# Mutating an antibody against a RelE/ParE family toxin

The target is a type II toxin-antitoxin system RelE/ParE family toxin from Flavobacteriaceae.

Target sequence: MSNYRISIEEDAKFDIAEGYDWYSKISEKVSDSFLVQIKKTIEYLEQDPFLFQLIYKNYRQVPVKKFPFVIIYKVETQSVKIYRVFPTKMDPSSKFKILRN

Starting antibody Fv, with VH and VL each numbered sequentially: VH: EVQLLESGGGLVQPGGSLRLSCAASGFTVSTYVMSWVRQAPGKGLEWVSSILPGGGSTYYADSVKGRFTISRDNSKNTLYLQMNSLRAEDTAVYYCARDVYRYPFDRNGDVVWGQGTTVTVSS VL: QAVLTQPASLSASPGASASLTCTLRSGINVGYRYIYWYQQKPGSPPQYLLRYATAGVKQQGSGVPSRFSGSKDASANAGILLISGLQSEDEADYYCMINYNSAWVFGGGTKLTVL

Here is the predicted structure of the unmutated complex.
Amino acid sequence: MSNYRISIEEDAKFDIAEGYDWYSKISEKVSDSFLVQIKKTIEYLEQDPFLFQLIYKNYRQVPVKKFPFVIIYKVETQSVKIYRVFPTKMDPSSKFKILRN
Amino acid sequence: EVQLLESGGGLVQPGGSLRLSCAASGFTVSTYVMSWVRQAPGKGLEWVSSILPGGGSTYYADSVKGRFTISRDNSKNTLYLQMNSLRAEDTAVYYCARDVYRYPFDRNGDVVWGQGTTVTVSS
Amino acid sequence: QAVLTQPASLSASPGASASLTCTLRSGINVGYRYIYWYQQKPGSPPQYLLRYATAGVKQQGSGVPSRFSGSKDASANAGILLISGLQSEDEADYYCMINYNSAWVFGGGTKLTVL
């Protein structure tokens, strides 16, 4: 079975670091769990990136288990490009602004 | 322009009480994580308490738990620190600070500090 | 053992560079964690300088000169504040901070003396 290559964009790395820093305001257990769930979600995308629906132009989103976050990505030839890691309670107008190209 | 201005410090006897205020302008206090940090004379910075946005959770340093209460009044855009059962070791300059976070992934830039208000606990 | 350790003092000449370290306790990985940096001059409140997680994930405080920058030394489990082109007004106390278990945890501070 062929795995997709994962490319994590700088904005997605920023989002992950922000989320980690935020959850550290609750506890280290929660912030570490956030990273684990991000990693597990990305591992699913390596194996089957088409499982989740298109949302806008060629962007897809996948929920992160246990956390109110989604990963925004695109699928290219044999690769998955992770664009953002957003809170699911983001204001819709702000979400559309960020996703416009 | 974002500004924070503390008040309510003073001289108080051990066992006494004070309420510190932090008046905010240029932003809405209830939408940010807000913190109190103190600095004893000649010493470093010590975090005291934080309050999360909305009706959010409060957190306290072990040294002040049960004696201090952080709160805010959204109608006055003001953060408070109620300090009870004061001890000599609570003597410090008290700063309020705005965290960078309103919500996860909100990129608001700077941590902002107030000017400080001095609390002296002495008999 | 302190969560963050900073050297108490550091001296450097005008025009040179200073590297201020902030070492995390064993068991707390510097990793992708933001390290916050503050400057404090005598009689004044702290001033926010910057925060640094990775080379691509960082934020410079408003009005903070580009000669202030952050980095990390993963092998030493440390954050670093680099001040290049030292000026006399850079003489101050410098504090690092992390978010840890619902607290803002500060280092003990480094007093930087410029000559």
């Amino acid at each position: 079975m062929s795995n997709y290559r994962i490319s994590i964009e700088e904005d997605a790395k920023f989002d992950i670091a922000e989320g980690y820093d935020w959850y550290s305001k609750i506890s280290e257990k929660v912030s570490d769990s956030f990273l684990v769930q991000i990693k597990k979600t990305i591992e699913y995308l390596e194996q089957d990136p088409f499982l989740f629906q298109l949302i806008y132009k060629n962007y897809r989103q996948v929920p992160v288990k246990k956390f109110p976050f989604v990963i925004i990505y695109k699928v290219e030839t044999q690769s998955v490009k992770i664009y953002r890691v957003f809170p699911t309670k983001m204001d819709p107008s702000s979400k559309f602004k960020i996703l416009r190209n | 322009e974002v500004q924070l201005l503390e008040s309510g410090g003073g001289l108080v006897q051990p066992g006494g009480s004070l309420r510190l205020s932090c008046a905010a302008s240029g932003f809405t206090v209830s939408t940010y994580v807000m913190s109190w940090v103190r600095q004893a004379p000649g010493k470093g910075l010590e975090w005291v308490s934080s309050i999360l946005p909305g009706g959010g959770s409060t957190y306290y340093a072990d040294s002040v738990k049960g004696r201090f209460t952080i709160s805010r009044d959204n109608s006055k855009n003001t953060l408070y620190l109620q300090m009870n059962s004061l001890r000599a070791e609570d003597t410090a300059v008290y700063y309020c600070a705005r965290d960078v976070y309103r919500y996860p992934f909100d990129r608001n830039g700077d941590v902002v500090w107030g000017q400080g208000t001095t609390v002296t606990v002495s008999s | 053992q302190a969560v963050l350790t900073q050297p108490a003092s550091l001296s450097a000449s005008p025009g040179a560079s200073a590297s201020l370290t902030c070492t995390l306790r064993s068991g707390i990985n510097v990793g992708y964690r933001y390290i916050y940096w503050y400057q404090q001059k005598p009689g004044s409140p702290p001033q926010y300088l910057l925060r640094y997680a990775t080379a691509g994930v960082k934020q410079q405080g408003s009005g903070v000169p580009s000669r202030f920058s952050g980095s990390k030394d993963a092998s030493a489990n440390a954050g670093i504040l680099l001040i290049s082109g030292l000026q006399s007004e850079d003489e101050a106390d410098y504090y690092c901070m992390i978010n840890y278990n619902s607290a803002w945890v500060f280092g003990g501070g480094t007093k930087l003396t410029v000559l």

All structures and changes in binding here come from computation, not experiment.

## 1. What do VH Arg107 to Asn and VL Ser102 to Tyr do together?

Result: The design ranks far lower than the starting antibody, which remains the reference. There, VH Arg107 in CDR-H3 lies against target Phe14 and forms a salt bridge with target Asp15, while VL Ser102 in CDR-L3 meets target Ser24 and Ile26. The mutant cannot be placed reliably, so its contacts are unknown and neither mutation can be singled out.

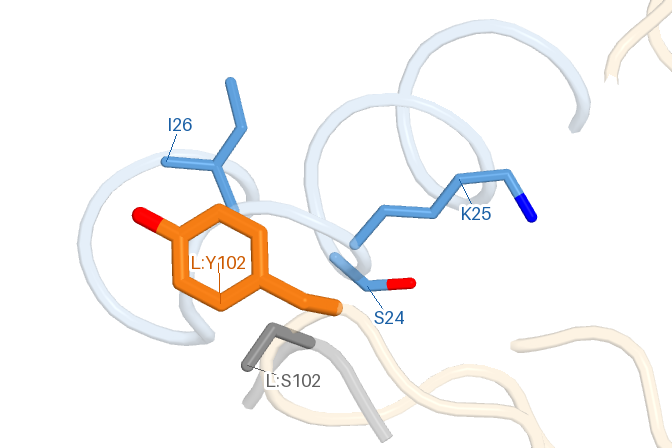
VL Ser102 to Tyr, with the old side chain gray, the new one orange, and target Ser24, Lys25 and Ile26 blue. Throughout, dashed lines are the polar contacts of just the one model drawn; only those that persist from model to model count as bonds in the text.

## 2. How does VL Tyr34 to Phe fare?

Result: This is a predicted gain and becomes the reference. The CDR-L1 ring loses its hydrogen bond to target Glu18, still rests on target Ala17, Glu18 and Asp21, and now reaches target Phe14. VH Arg107 also gains a salt bridge and a hydrogen bond with target Asp11. Packing against this helix seems to matter more than the hydroxyl, which is costly to remove from water.

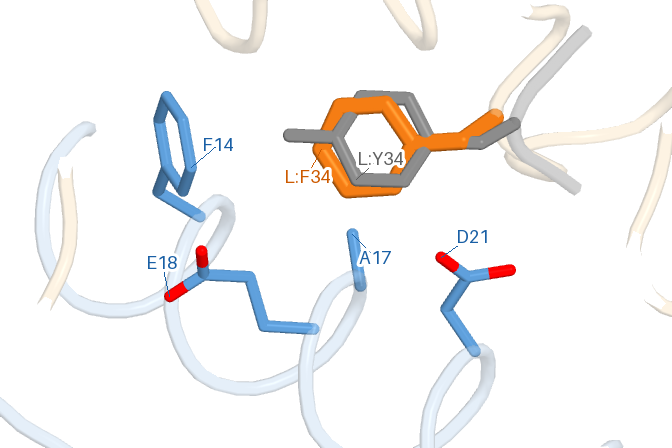
VL Tyr34 to Phe beside target Phe14, Ala17, Glu18 and Asp21.

## 3. What follows from VH Gly109 to Ser?

Result: The ranking is essentially unchanged, and the reference keeps glycine. Neither residue at this CDR-H3 position makes a lasting contact with the target.

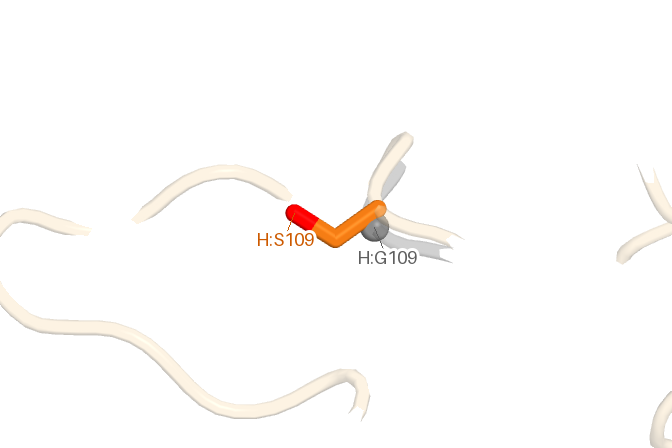
VH Gly109 to Ser, with no target residue near enough to show.

## 4. What is the effect of VL Tyr36 to Lys?

Result: The design is a poorer predicted binder and is set aside. In CDR-L1, the tyrosine's hydrogen bond to target Asp21 becomes a salt bridge, but the new positive charge sits near target Lys25. Repulsion may outweigh the attraction. VH Arg107 also loses a salt bridge to target Glu18.

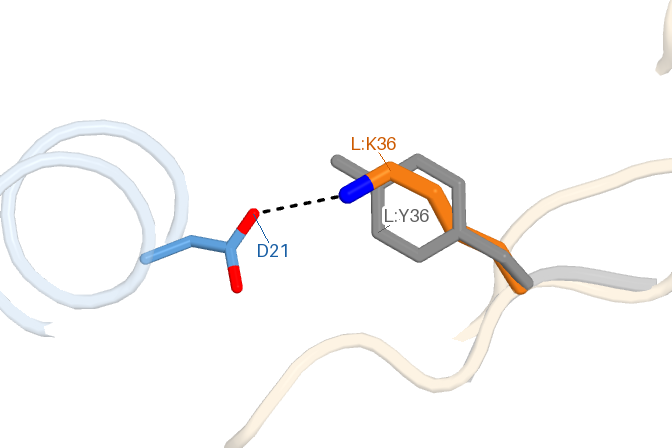
VL Tyr36 to Lys beside target Asp21.

## 5. What happens with VL Asn101 to Leu and VL Ser102 to His?

Result: The predicted loss is large, and neither mutation is kept. In CDR-L3, leucine gives up asparagine's packing and hydrogen bond with target Glu28. The backbone pairing with target Ser24 shifts from VL position 102 to 101, while histidine lies against target Lys25 and Ile26. VH Arg107 loses its bridge to target Glu18. The loop may fit less well when rearranged, though the two effects cannot be separated.

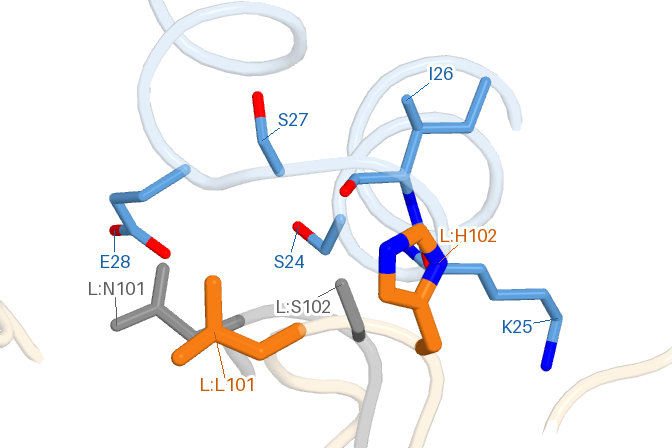
VL Asn101 to Leu and Ser102 to His beside target Ser24 through Glu28.

## 6. What does VL Ser102 to Glu do?

Result: It ranks lower, so serine stays. Glutamate pairs its backbone with target Ser24 and Lys25 and touches target Ile26, but serine's side-chain hydrogen bonds to the target backbone disappear. So does the bridge from VH Arg107 to target Glu18. A small residue may fit best so close to the target's main chain.

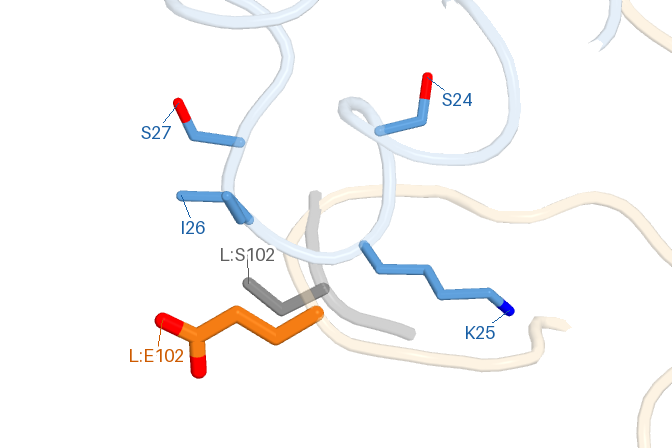
VL Ser102 to Glu beside target Ser24 through Ser27.

## 7. How do VL Asn99 to His and VL Ser102 to Asp fare?

Result: This is a far poorer predicted binder, and the reference stands. VL Asn99 in CDR-L3 normally hydrogen-bonds to target Asp21 and Lys25, and VL Ser102 to the nearby target backbone. Larger residues might disrupt this network, but the modelled complex is too uncertain to show how.

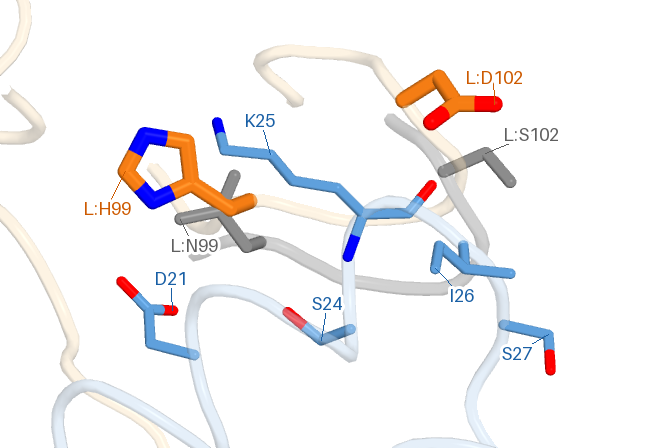
VL Asn99 to His and Ser102 to Asp beside target Asp21 and Ser24 through Ser27.

## 8. What comes of VL Arg33 to Leu with VL Gly56 to Lys?

Result: The pair gives a predicted loss and is dropped. In CDR-L1, leucine rests on target Tyr20 but cannot replace arginine's salt bridge to target Glu28. In CDR-L2, lysine lies against target Glu10, which glycine only grazes, and VL Tyr36 gains packing with target Asp21. The missing salt bridge is a plausible cause, though it is not tested alone.

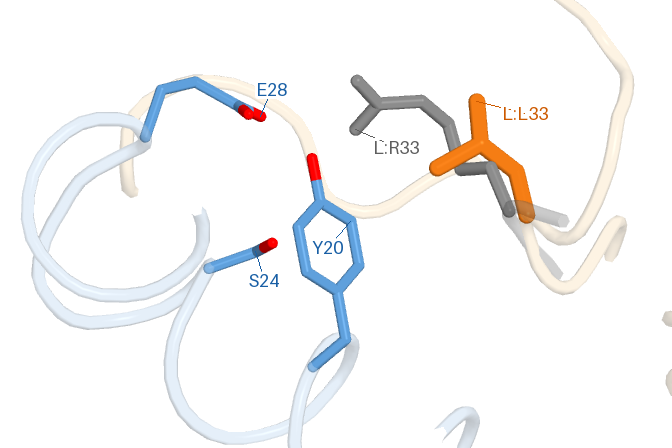
VL Arg33 to Leu beside target Tyr20, Ser24 and Glu28.

## 9. What is the effect of VL Val30 to Phe?

Result: The design ranks higher and is the new reference. Neither residue at this CDR-L1 position touches the target consistently. Elsewhere, the VL Asn101 backbone gains a hydrogen bond to target Glu28, while VL Ser102 loses those to target Lys25 and Ile26. These shifts do not clearly explain the gain.

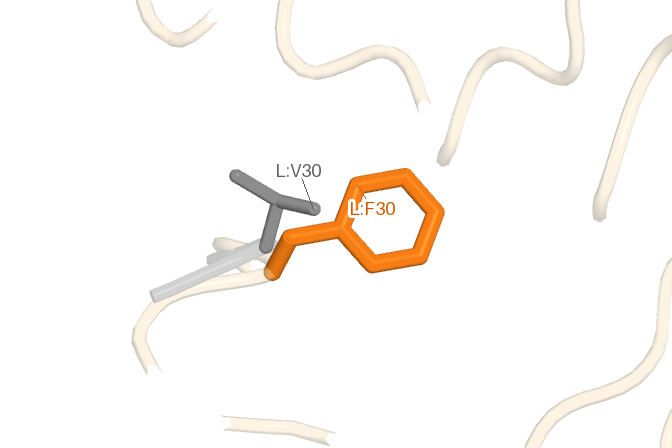
VL Val30 to Phe, with no target residue near enough to show.

## 10. What happens with VL Phe34 to Lys and VL Ser102 to Tyr?

Result: A large predicted loss leaves the reference as it is. Lysine removes the ring that covers target Phe14, Ala17, Glu18 and Asp21, and tyrosine adds bulk near target Ser24. Either could hurt, but no dependable model of the complex emerges.

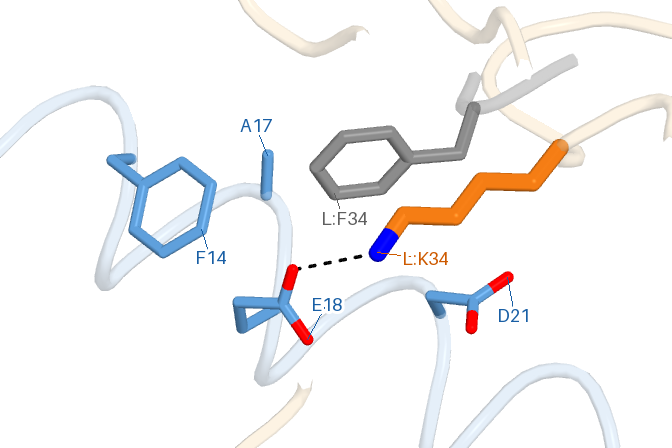
VL Phe34 to Lys beside target Phe14, Ala17, Glu18 and Asp21.

## 11. What do VH Phe105 to Tyr and VL Asn99 to Gly do together?

Result: The design ranks far lower and is discarded. VH Phe105 in CDR-H3 nestles against target Trp22, Phe69 and Pro87, whereas tyrosine holds no stable contact, perhaps because its hydroxyl suits that nonpolar patch poorly. Glycine loses asparagine's hydrogen bonds to target Asp21 and Lys25, and CDR-L3 backbone bonds to target Ser24 and Glu28 also vanish. New contacts, including VH Leu52 with target Ile26, do not appear to compensate. Either mutation may be responsible.

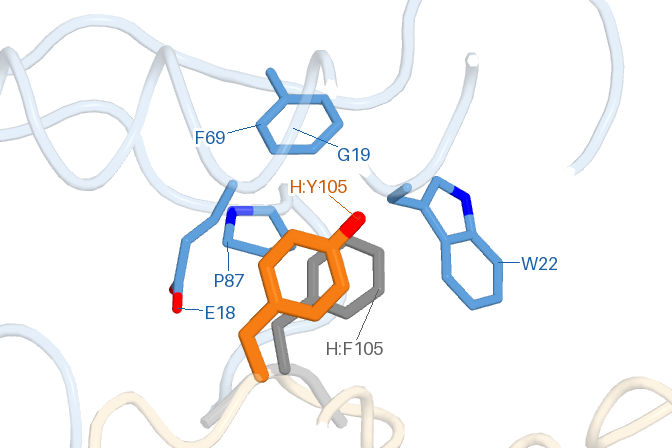
VH Phe105 to Tyr beside target Glu18, Gly19, Trp22, Phe69 and Pro87.

## 12. How do VH Tyr101 to Asn and VL Val57 to Leu fare?

Result: They make a much poorer predicted binder and are not kept. VH Tyr101 in CDR-H3 spans target Glu18, Asp21, Trp22 and Lys25, hydrogen-bonding to the aspartate, and the shorter asparagine maintains none of this. In CDR-L2, leucine touches target Lys13 and Phe14 just as valine does. Among other shifts, VH Phe105 leaves target Trp22 and meets target Met90. Losing the tyrosine seems the likelier cause, but it is not isolated.

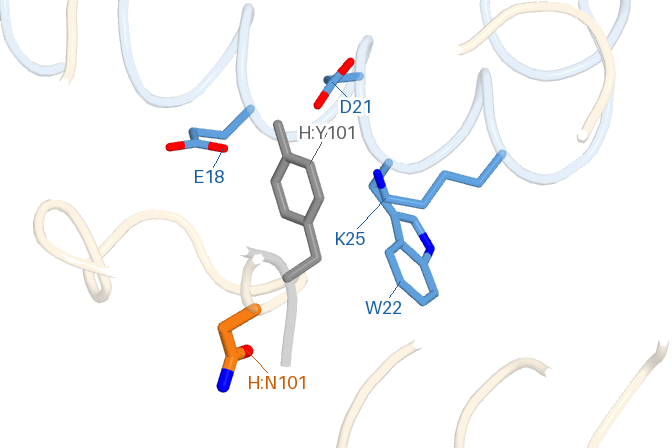
VH Tyr101 to Asn beside target Glu18, Asp21, Trp22 and Lys25.

## 13. What does VH Val33 to Tyr do?

Result: It ranks about level with the reference, which keeps valine. This CDR-H1 valine touches target Trp22 and Lys25, while tyrosine retains only the lysine contact. The larger side chain seems tolerated without adding anything.

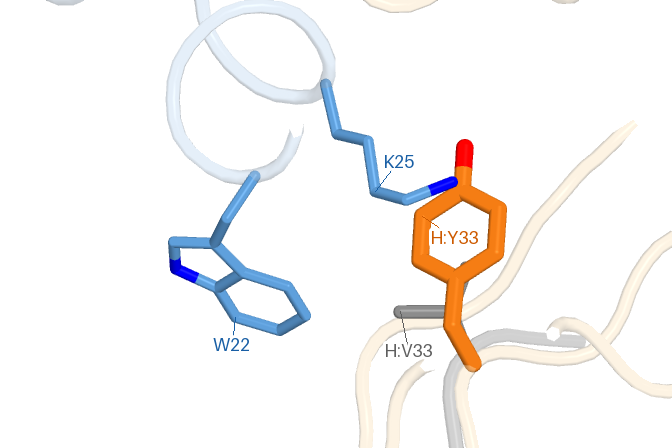
VH Val33 to Tyr beside target Trp22 and Lys25.

## 14. What comes of VL Thr54 to Phe with VL Asn101 to Asp?

Result: This better predicted binder becomes the reference. In CDR-L2, phenylalanine reaches target Lys13, where threonine has no regular contact. Aspartate preserves asparagine's contacts with target Ser24 and Glu28. A ring lying along the lysine's hydrocarbon stem could explain the gain, but either mutation may contribute.

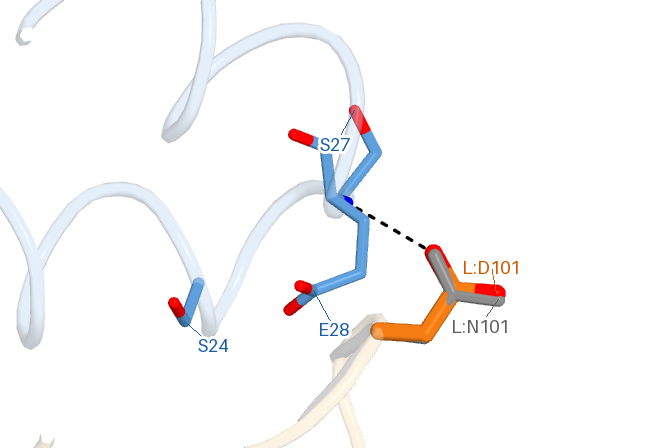
VL Asn101 to Asp beside target Ser24, Ser27 and Glu28.

## 15. What follows from VH Thr31 to Asp?

Result: Predicted binding hardly moves, and threonine stays. Neither residue at this CDR-H1 position engages the target steadily, so the added charge probably has no partner.

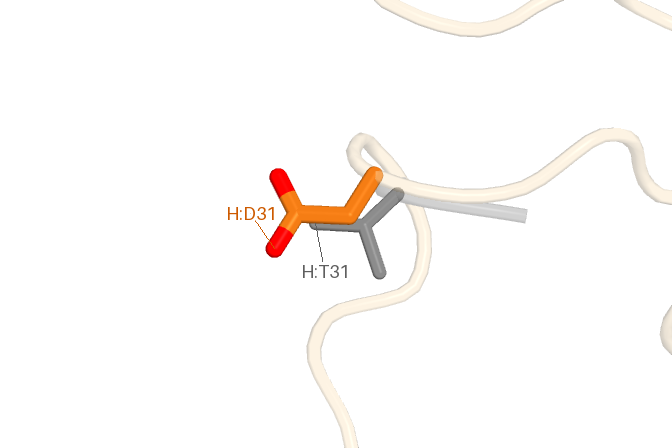
VH Thr31 to Asp, with no target residue near enough to show.

## Which design ranks highest overall?

Design 14 does, and it ranks far higher than the starting antibody. It carries VL Val30 to Phe, Tyr34 to Phe, Thr54 to Phe and Asn101 to Asp, and its interface is predicted with confidence.

Final sequence: VH: EVQLLESGGGLVQPGGSLRLSCAASGFTVSTYVMSWVRQAPGKGLEWVSSILPGGGSTYYADSVKGRFTISRDNSKNTLYLQMNSLRAEDTAVYYCARDVYRYPFDRNGDVVWGQGTTVTVSS VL: QAVLTQPASLSASPGASASLTCTLRSGINFGYRFIYWYQQKPGSPPQYLLRYAFAGVKQQGSGVPSRFSGSKDASANAGILLISGLQSEDEADYYCMINYDSAWVFGGGTKLTVL

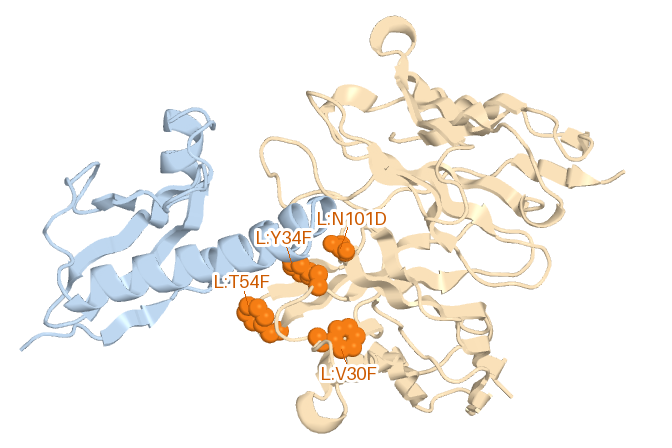
The final complex, with the target pale blue, the binder pale orange and the mutated side chains as orange spheres.

## What does this target want from a binder?

The predictions favor aromatic rings along the target's helical face: VL Phe34 over target Phe14 to Asp21, VH Tyr101 across target Glu18 to Lys25, and VH Phe105 on target Trp22, Phe69 and Pro87. They also favor VL Phe30, for unclear reasons, and VL Phe54 and Asp101 as a pair.

Around the rings, the best model pairs VH Arg107 with target Asp11, Asp15 and Glu18, VL Arg51 with target Glu18, VL Arg33 with target Glu28, and VH Asp99 with target Lys25. Neutral hydrogen-bonding residues, VL Tyr36 and Asn99, appear to suit the spot where target Asp21 and Lys25 bring opposite charges together. Small VL Ser102 pairs its backbone with target Ser24.

The predictions disfavor lysine at VL position 36 and larger residues at VL position 102, although only glutamate is tested alone there. Replacing VH Tyr101, Phe105 or Arg107, or VL Arg33, Phe34 or Asn99, also looks risky, as does leucine at VL position 101, though that evidence comes from paired mutations.